# A minibinder for ureidoglycolate hydrolase, mutation by mutation

The surface this binder covers is a short helix and the neighbouring loops and strands of ureidoglycolate hydrolase from Alcaligenaceae. It mixes hydrophobic side chains with exposed backbone and a few polar and charged groups. The 66-residue binder meets it with its first helix, the loop that follows and part of its second helix.

Target sequence, which may be one domain of the enzyme: MDAISAKQIVLPCQTADDASFAPYGRIVRRPENTAASLASGAVESWRLPFESGSAPEIMFNRYHDKGRNFSVMERHLQVTQCFFPLGGVPYIMVVGLDSGDQSITPQDVKAFYIEGNHGVLLWKNVWHSLARFPVGADYIDLAFITDRDTQSEIEGHLAGGAKPQQTDFIDFQKTHQTDFLVSDPDFTTR

Starting binder: MTEEEMYEKAVEFAIEQGEVLAMYTNSPMEPEDAALFARVFAKKHGIDLSEIDLDELKRRYLEAVS

However believable they look, all the structures and binding effects here are computed, and none is measured. Each variant is made from the baseline, the best design so far, and compared with it.

## F13W and Y24S

The binder's F13 only grazes the target's A159. Its Y24, also in helix 1, lies against target residues L130, I154, H157, L158 and F169 and hydrogen-bonds to H157. Would F13W with Y24S strengthen the binder's grip?

No, the predicted grip is far weaker, and the variant has no reliable placement on the target. Serine probably leaves the tyrosine's hydrophobic site empty, though the bulkier tryptophan may share the blame.

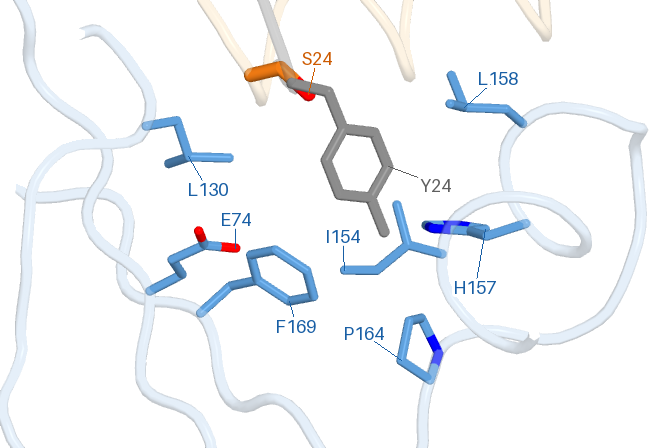
Y24S is overlaid on the earlier design's pose near target residues L130, I154, H157, L158 and F169, with the old side chain gray, the new one orange and the target blue. These views use one predicted model apiece and draw its polar contacts as dashes; the text follows the consensus of the predictions, so the two can differ.

## V20N and Y24W

In helix 1, V20 rests on the target's H157 and L158, a turn before Y24 and its broad contact. True or false: V20N with Y24W strengthens binding.

False; predicted binding falls sharply, and no convincing complex forms. Asparagine brings a polar group to a hydrophobic contact, while tryptophan is larger than tyrosine and lacks its hydroxyl. Either could be responsible.

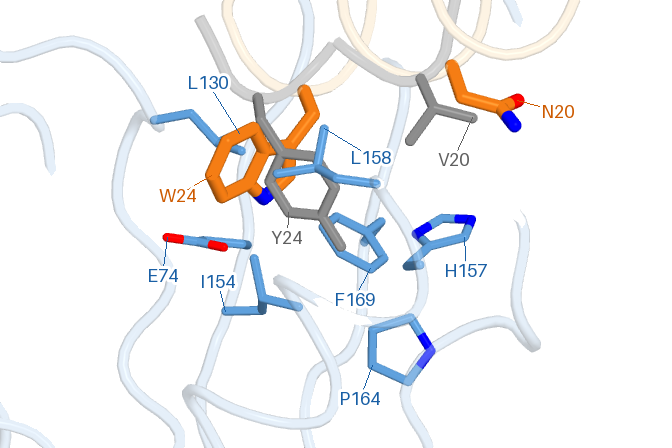
Y24W and V20N are overlaid on the earlier pose near target residues I154, H157, L158 and F169.

## Y24V

Y24 spans the target surface from L130 to F169 and hydrogen-bonds to H157. Does Y24V by itself damage the interface?

Yes, binding is expected to suffer badly, and the binder's position becomes uncertain. Valine is hydrophobic but short and cannot make the hydrogen bond, which suggests that greasiness alone does not satisfy this site.

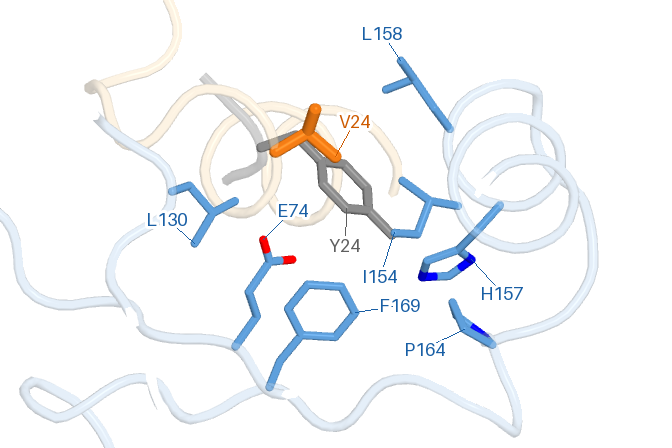
Y24V is shown with target residues L130, I154, H157, L158 and F169.

## Q17K

Q17, in helix 1, hydrogen-bonds to the backbone of the target's H157 and L158 and touches G160. Which way does Q17K shift affinity?

Downward; predicted affinity drops, with no dependable pose. Glutamine's neutral amide seems well matched to the exposed backbone at the end of the target helix. Lysine can donate hydrogen bonds too, but has a different reach and adds a charge.

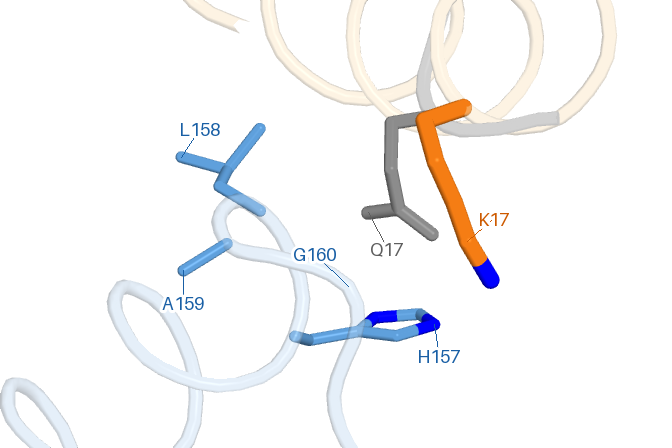
Q17K is shown beside target residues H157, L158, A159 and G160.

## Q17T and L21P

Q17 bonds to the target's backbone, and L21, a turn further along helix 1, touches the target's L158. Would Q17T with L21P tighten the grip?

No, the modelled grip weakens greatly, and the variant finds no settled position. Threonine is probably too short to replace glutamine, and proline tends to disrupt helices. Their effects cannot be separated here.

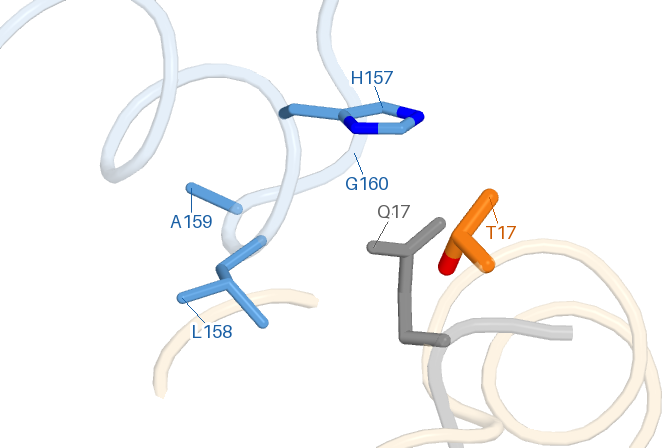
Q17T is overlaid on the earlier pose beside target residues H157 to G160.

## S27D

S27, in the loop after helix 1, sits against the target's K66. True or false: S27D strengthens binding.

False; predicted binding gets weaker, and no trustworthy pose emerges. An acid beside a lysine looks attractive, so the contacts offer no clear explanation. The binder's E30 already pairs with K66, and another negative charge might unsettle the loop.

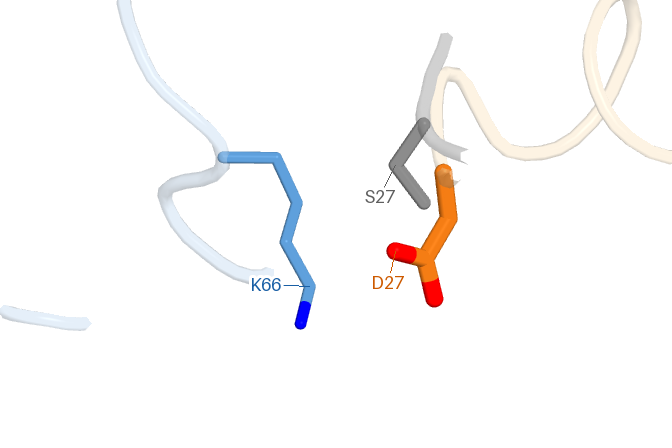
S27D is shown next to the target's K66.

## V40L

V40, in helix 2, touches the target's A159. Does V40L harm the interface?

No, it is predicted to benefit binding. L40 keeps the contact with A159, and the binder's F13 now settles against that alanine too. Leucine reaches further and suits a helix better than valine, so it plausibly makes the packing here snugger. V40L joins the baseline.

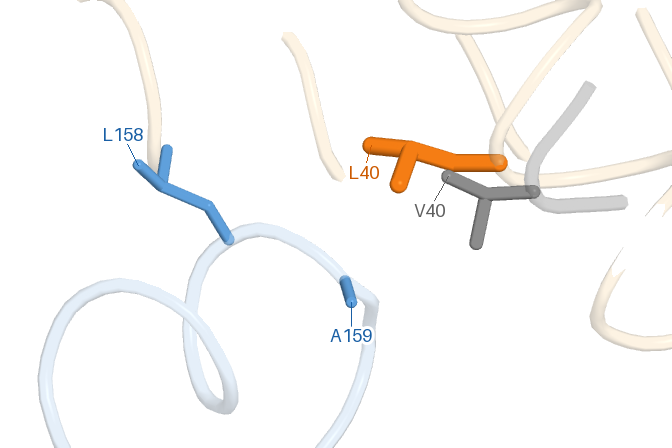
V40L is shown with target residues L158 and A159.

## T25I

T25, at the end of helix 1, makes no lasting contact with the target. In which direction does T25I move affinity?

Downward; the computed affinity drops. I25 makes no lasting target contact either, so the contacts do not account for the loss. The baseline keeps T25.

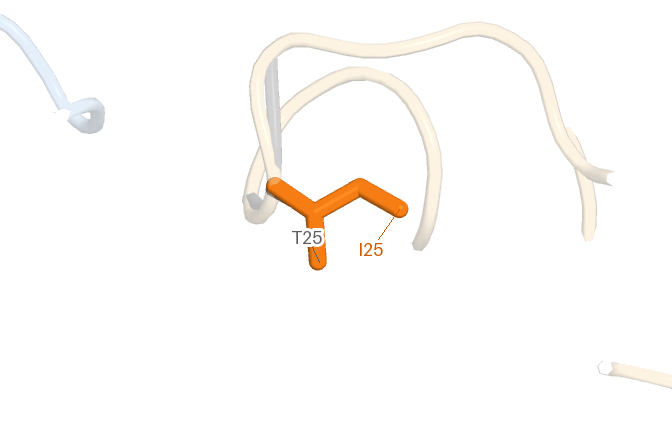
T25I is shown with no target residue close enough to draw.

## E30D

E30, in the binder's loop, forms a salt bridge with the target's K66. Would E30D give the binder a firmer hold?

No, the predicted hold is much weaker, and the complex no longer takes a reliable shape. Aspartate keeps the charge but is one methylene shorter, so the salt bridge probably depends on reach as well as charge.

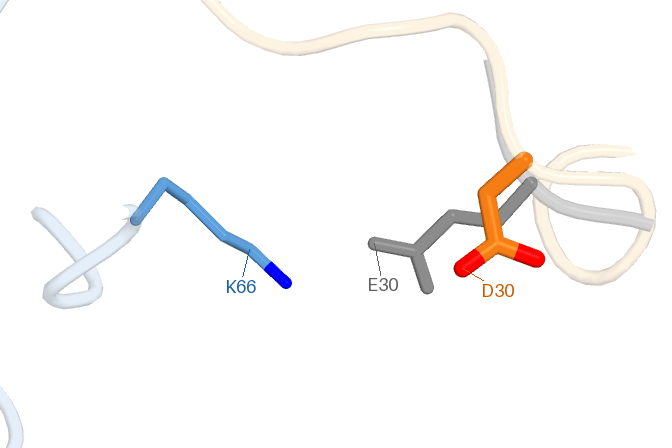
E30D is shown next to the target's K66.

## S27A

The loop's S27 lies against the target's K66. True or false: S27A improves binding.

False; modelled binding gets weaker. A27 still touches K66, so no lost contact explains the result. The serine hydroxyl may help shape the loop in this baseline, but that is conjecture.

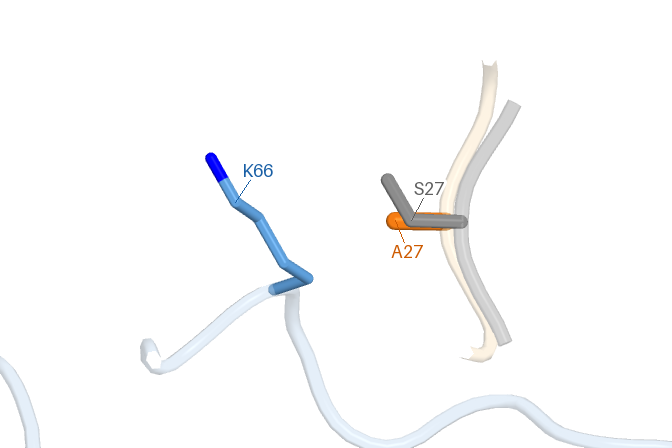
S27A is shown next to the target's K66.

## L40K

L40 rests on the target's A159 from helix 2. Does L40K damage the interface?

Yes, predicted binding suffers heavily, and the binder cannot be placed with confidence. Valine and leucine both give A159 a nonpolar partner, whereas lysine probably brings a charge where nothing can balance it.

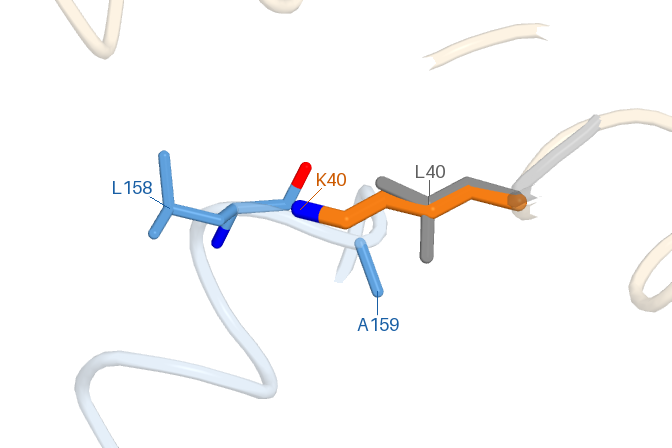
L40K is overlaid on the earlier pose near target residues L158 and A159.

## Y24I

Y24 contacts the target's L130, I154, H157, L158 and F169, with a hydrogen bond to H157. Which way does Y24I push affinity?

Downward; expected affinity drops steeply. I24 retains only the contact with I154. The binder's L40 picks up L158, but its N26 loses a hydrogen bond to the backbone of the target's N69. As with valine, a branched aliphatic side chain seems unable to replace the ring and hydroxyl, and here the disturbance extends to the loop.

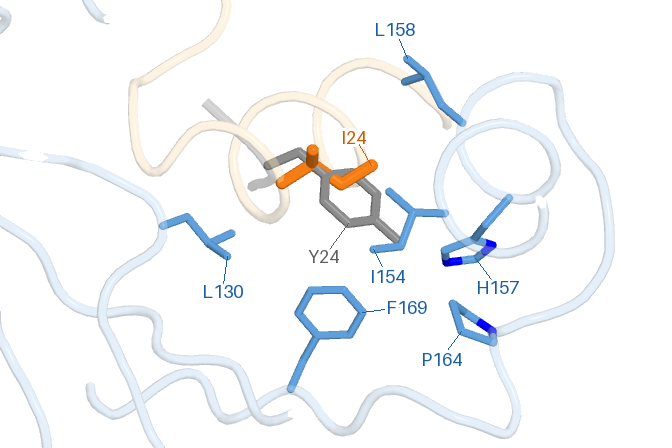
Y24I is shown with target residues L130, I154, H157, L158 and F169.

## T25I and A34V

Neither T25 in helix 1 nor A34 in helix 2 is in steady contact with the target. Would T25I with A34V strengthen the grip?

Yes, predicted binding strengthens, although neither new side chain holds a target contact. T25I alone hurt this same baseline, so A34V makes the difference, at least alongside I25. The pair may pack better within the binder, but A34V is not tested alone. Both mutations enter the baseline.

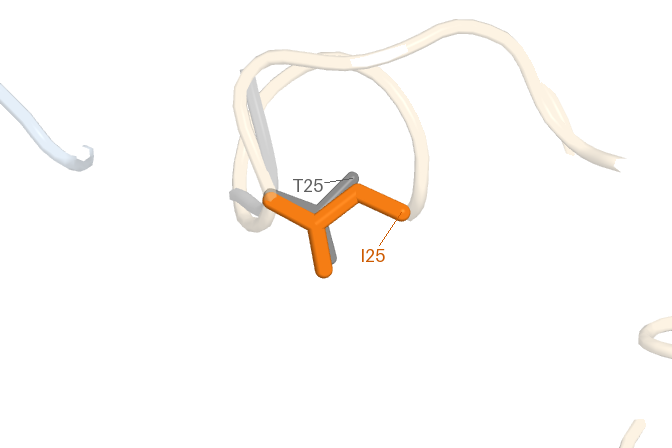
T25I is shown with no target residue near enough to appear.

## L36F

L36, in helix 2, has no persistent target contact. True or false: L36F strengthens binding.

False; computed binding weakens. F36 does not engage the target either, leaving the cause unclear. The larger ring might disturb the binder's own packing.

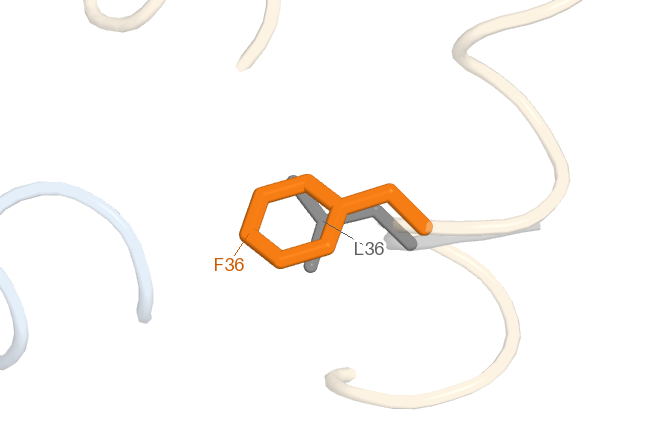
L36F is shown with no target residue within drawing range.

## S27A with I25 and V34

S27 touches the target's K66, and the baseline now carries I25 and V34. Does S27A damage this version of the interface?

No, predicted binding holds at about the same level, and A27 again touches K66. The same mutation was costly earlier, so any benefit of the hydroxyl appears to depend on the rest of the binder. With nothing gained, S27 stays.

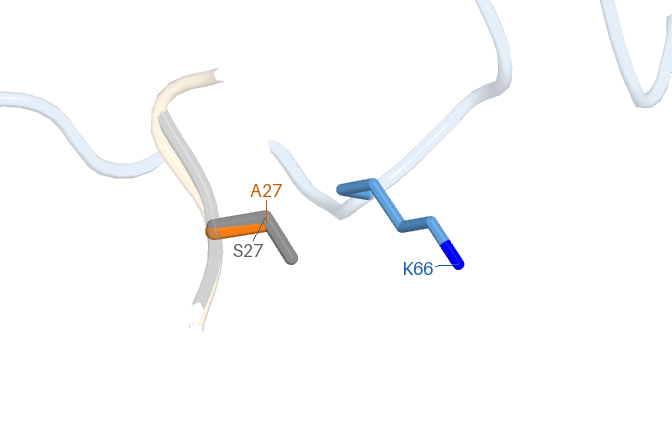
S27A is shown beside the target's K66.

## M23A

M23, in helix 1, lies against the target's V72 and F169. In which direction does M23A shift affinity?

Downward; predicted affinity falls a long way, and no credible pose remains. Methionine's long, flexible side chain can mould itself to these hydrophobic strand residues, while alanine probably leaves a gap.

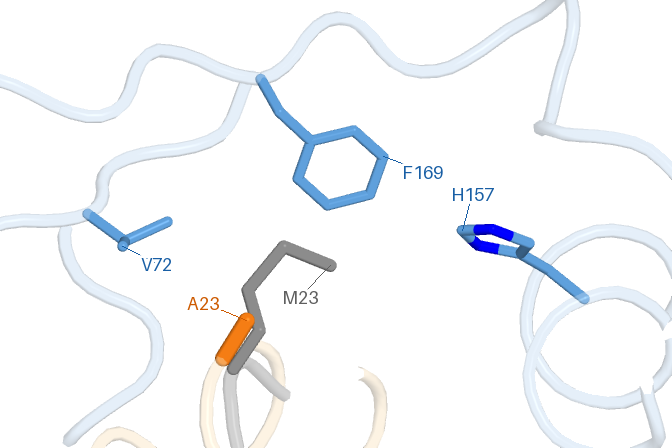
M23A is shown with target residues V72, H157 and F169.

## F37L

F37, in helix 2, just brushes the target's L158. Would F37L strengthen the binder's hold?

Yes, the modelled hold is stronger. L37 has no steady target contact, so the gain is not explained by a new interaction. A smaller side chain may let the binder's helices sit more comfortably. F37L is carried forward.

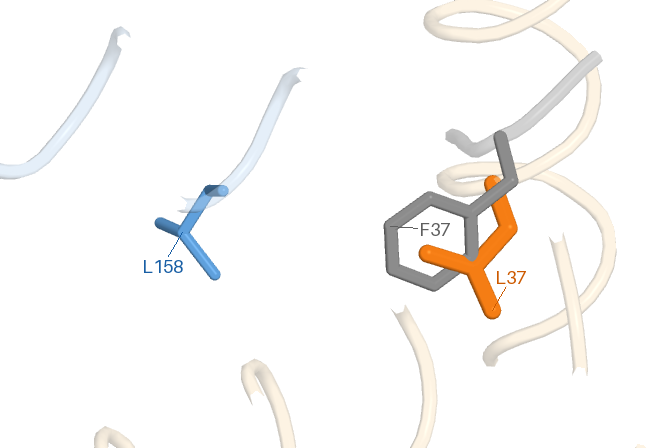
F37L is shown near the target's L158.

## The final design

The best design carries T25I, A34V, F37L and V40L. It is predicted to bind far better than the starting binder, and its interface is modelled with confidence.

Final binder: MTEEEMYEKAVEFAIEQGEVLAMYINSPMEPEDVALLARLFAKKHGIDLSEIDLDELKRRYLEAVS

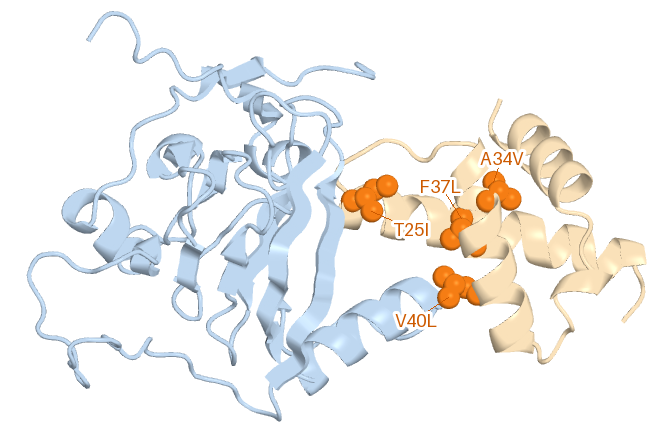
The whole final complex is shown with the target pale blue, the binder pale orange and the side chains that differ from the start as orange spheres.

## What this target wants from a binder

The predictions favor keeping the contacts made by the binder's first helix. Y24 is central, with its ring against the target's L130, I154, H157, L158 and F169 and a hydrogen bond to H157. Beside it, a long hydrophobic side chain at 23 covers V72 and F169, and glutamine at 17 bonds to the backbone of H157 and L158. V20 and L21 add hydrophobic cover over L158, though neither is tested alone.

In the binder's loop, the predictions favor glutamate at 30 to reach the target's K66, and a small, uncharged residue at 27. N26, never mutated, bonds to the backbone of the target's N69 and touches F70 and A131. Over the target's A159, the favored residue is leucine at 40, with F13 alongside. Positions off the interface count as well: I25 with V34, and L37, improve predicted binding without steady target contacts.

The predictions argue against aliphatic replacements for Y24, shortening M23 or E30, lysine at 17 or 40, aspartate at 27, phenylalanine at 36, and I25 without V34.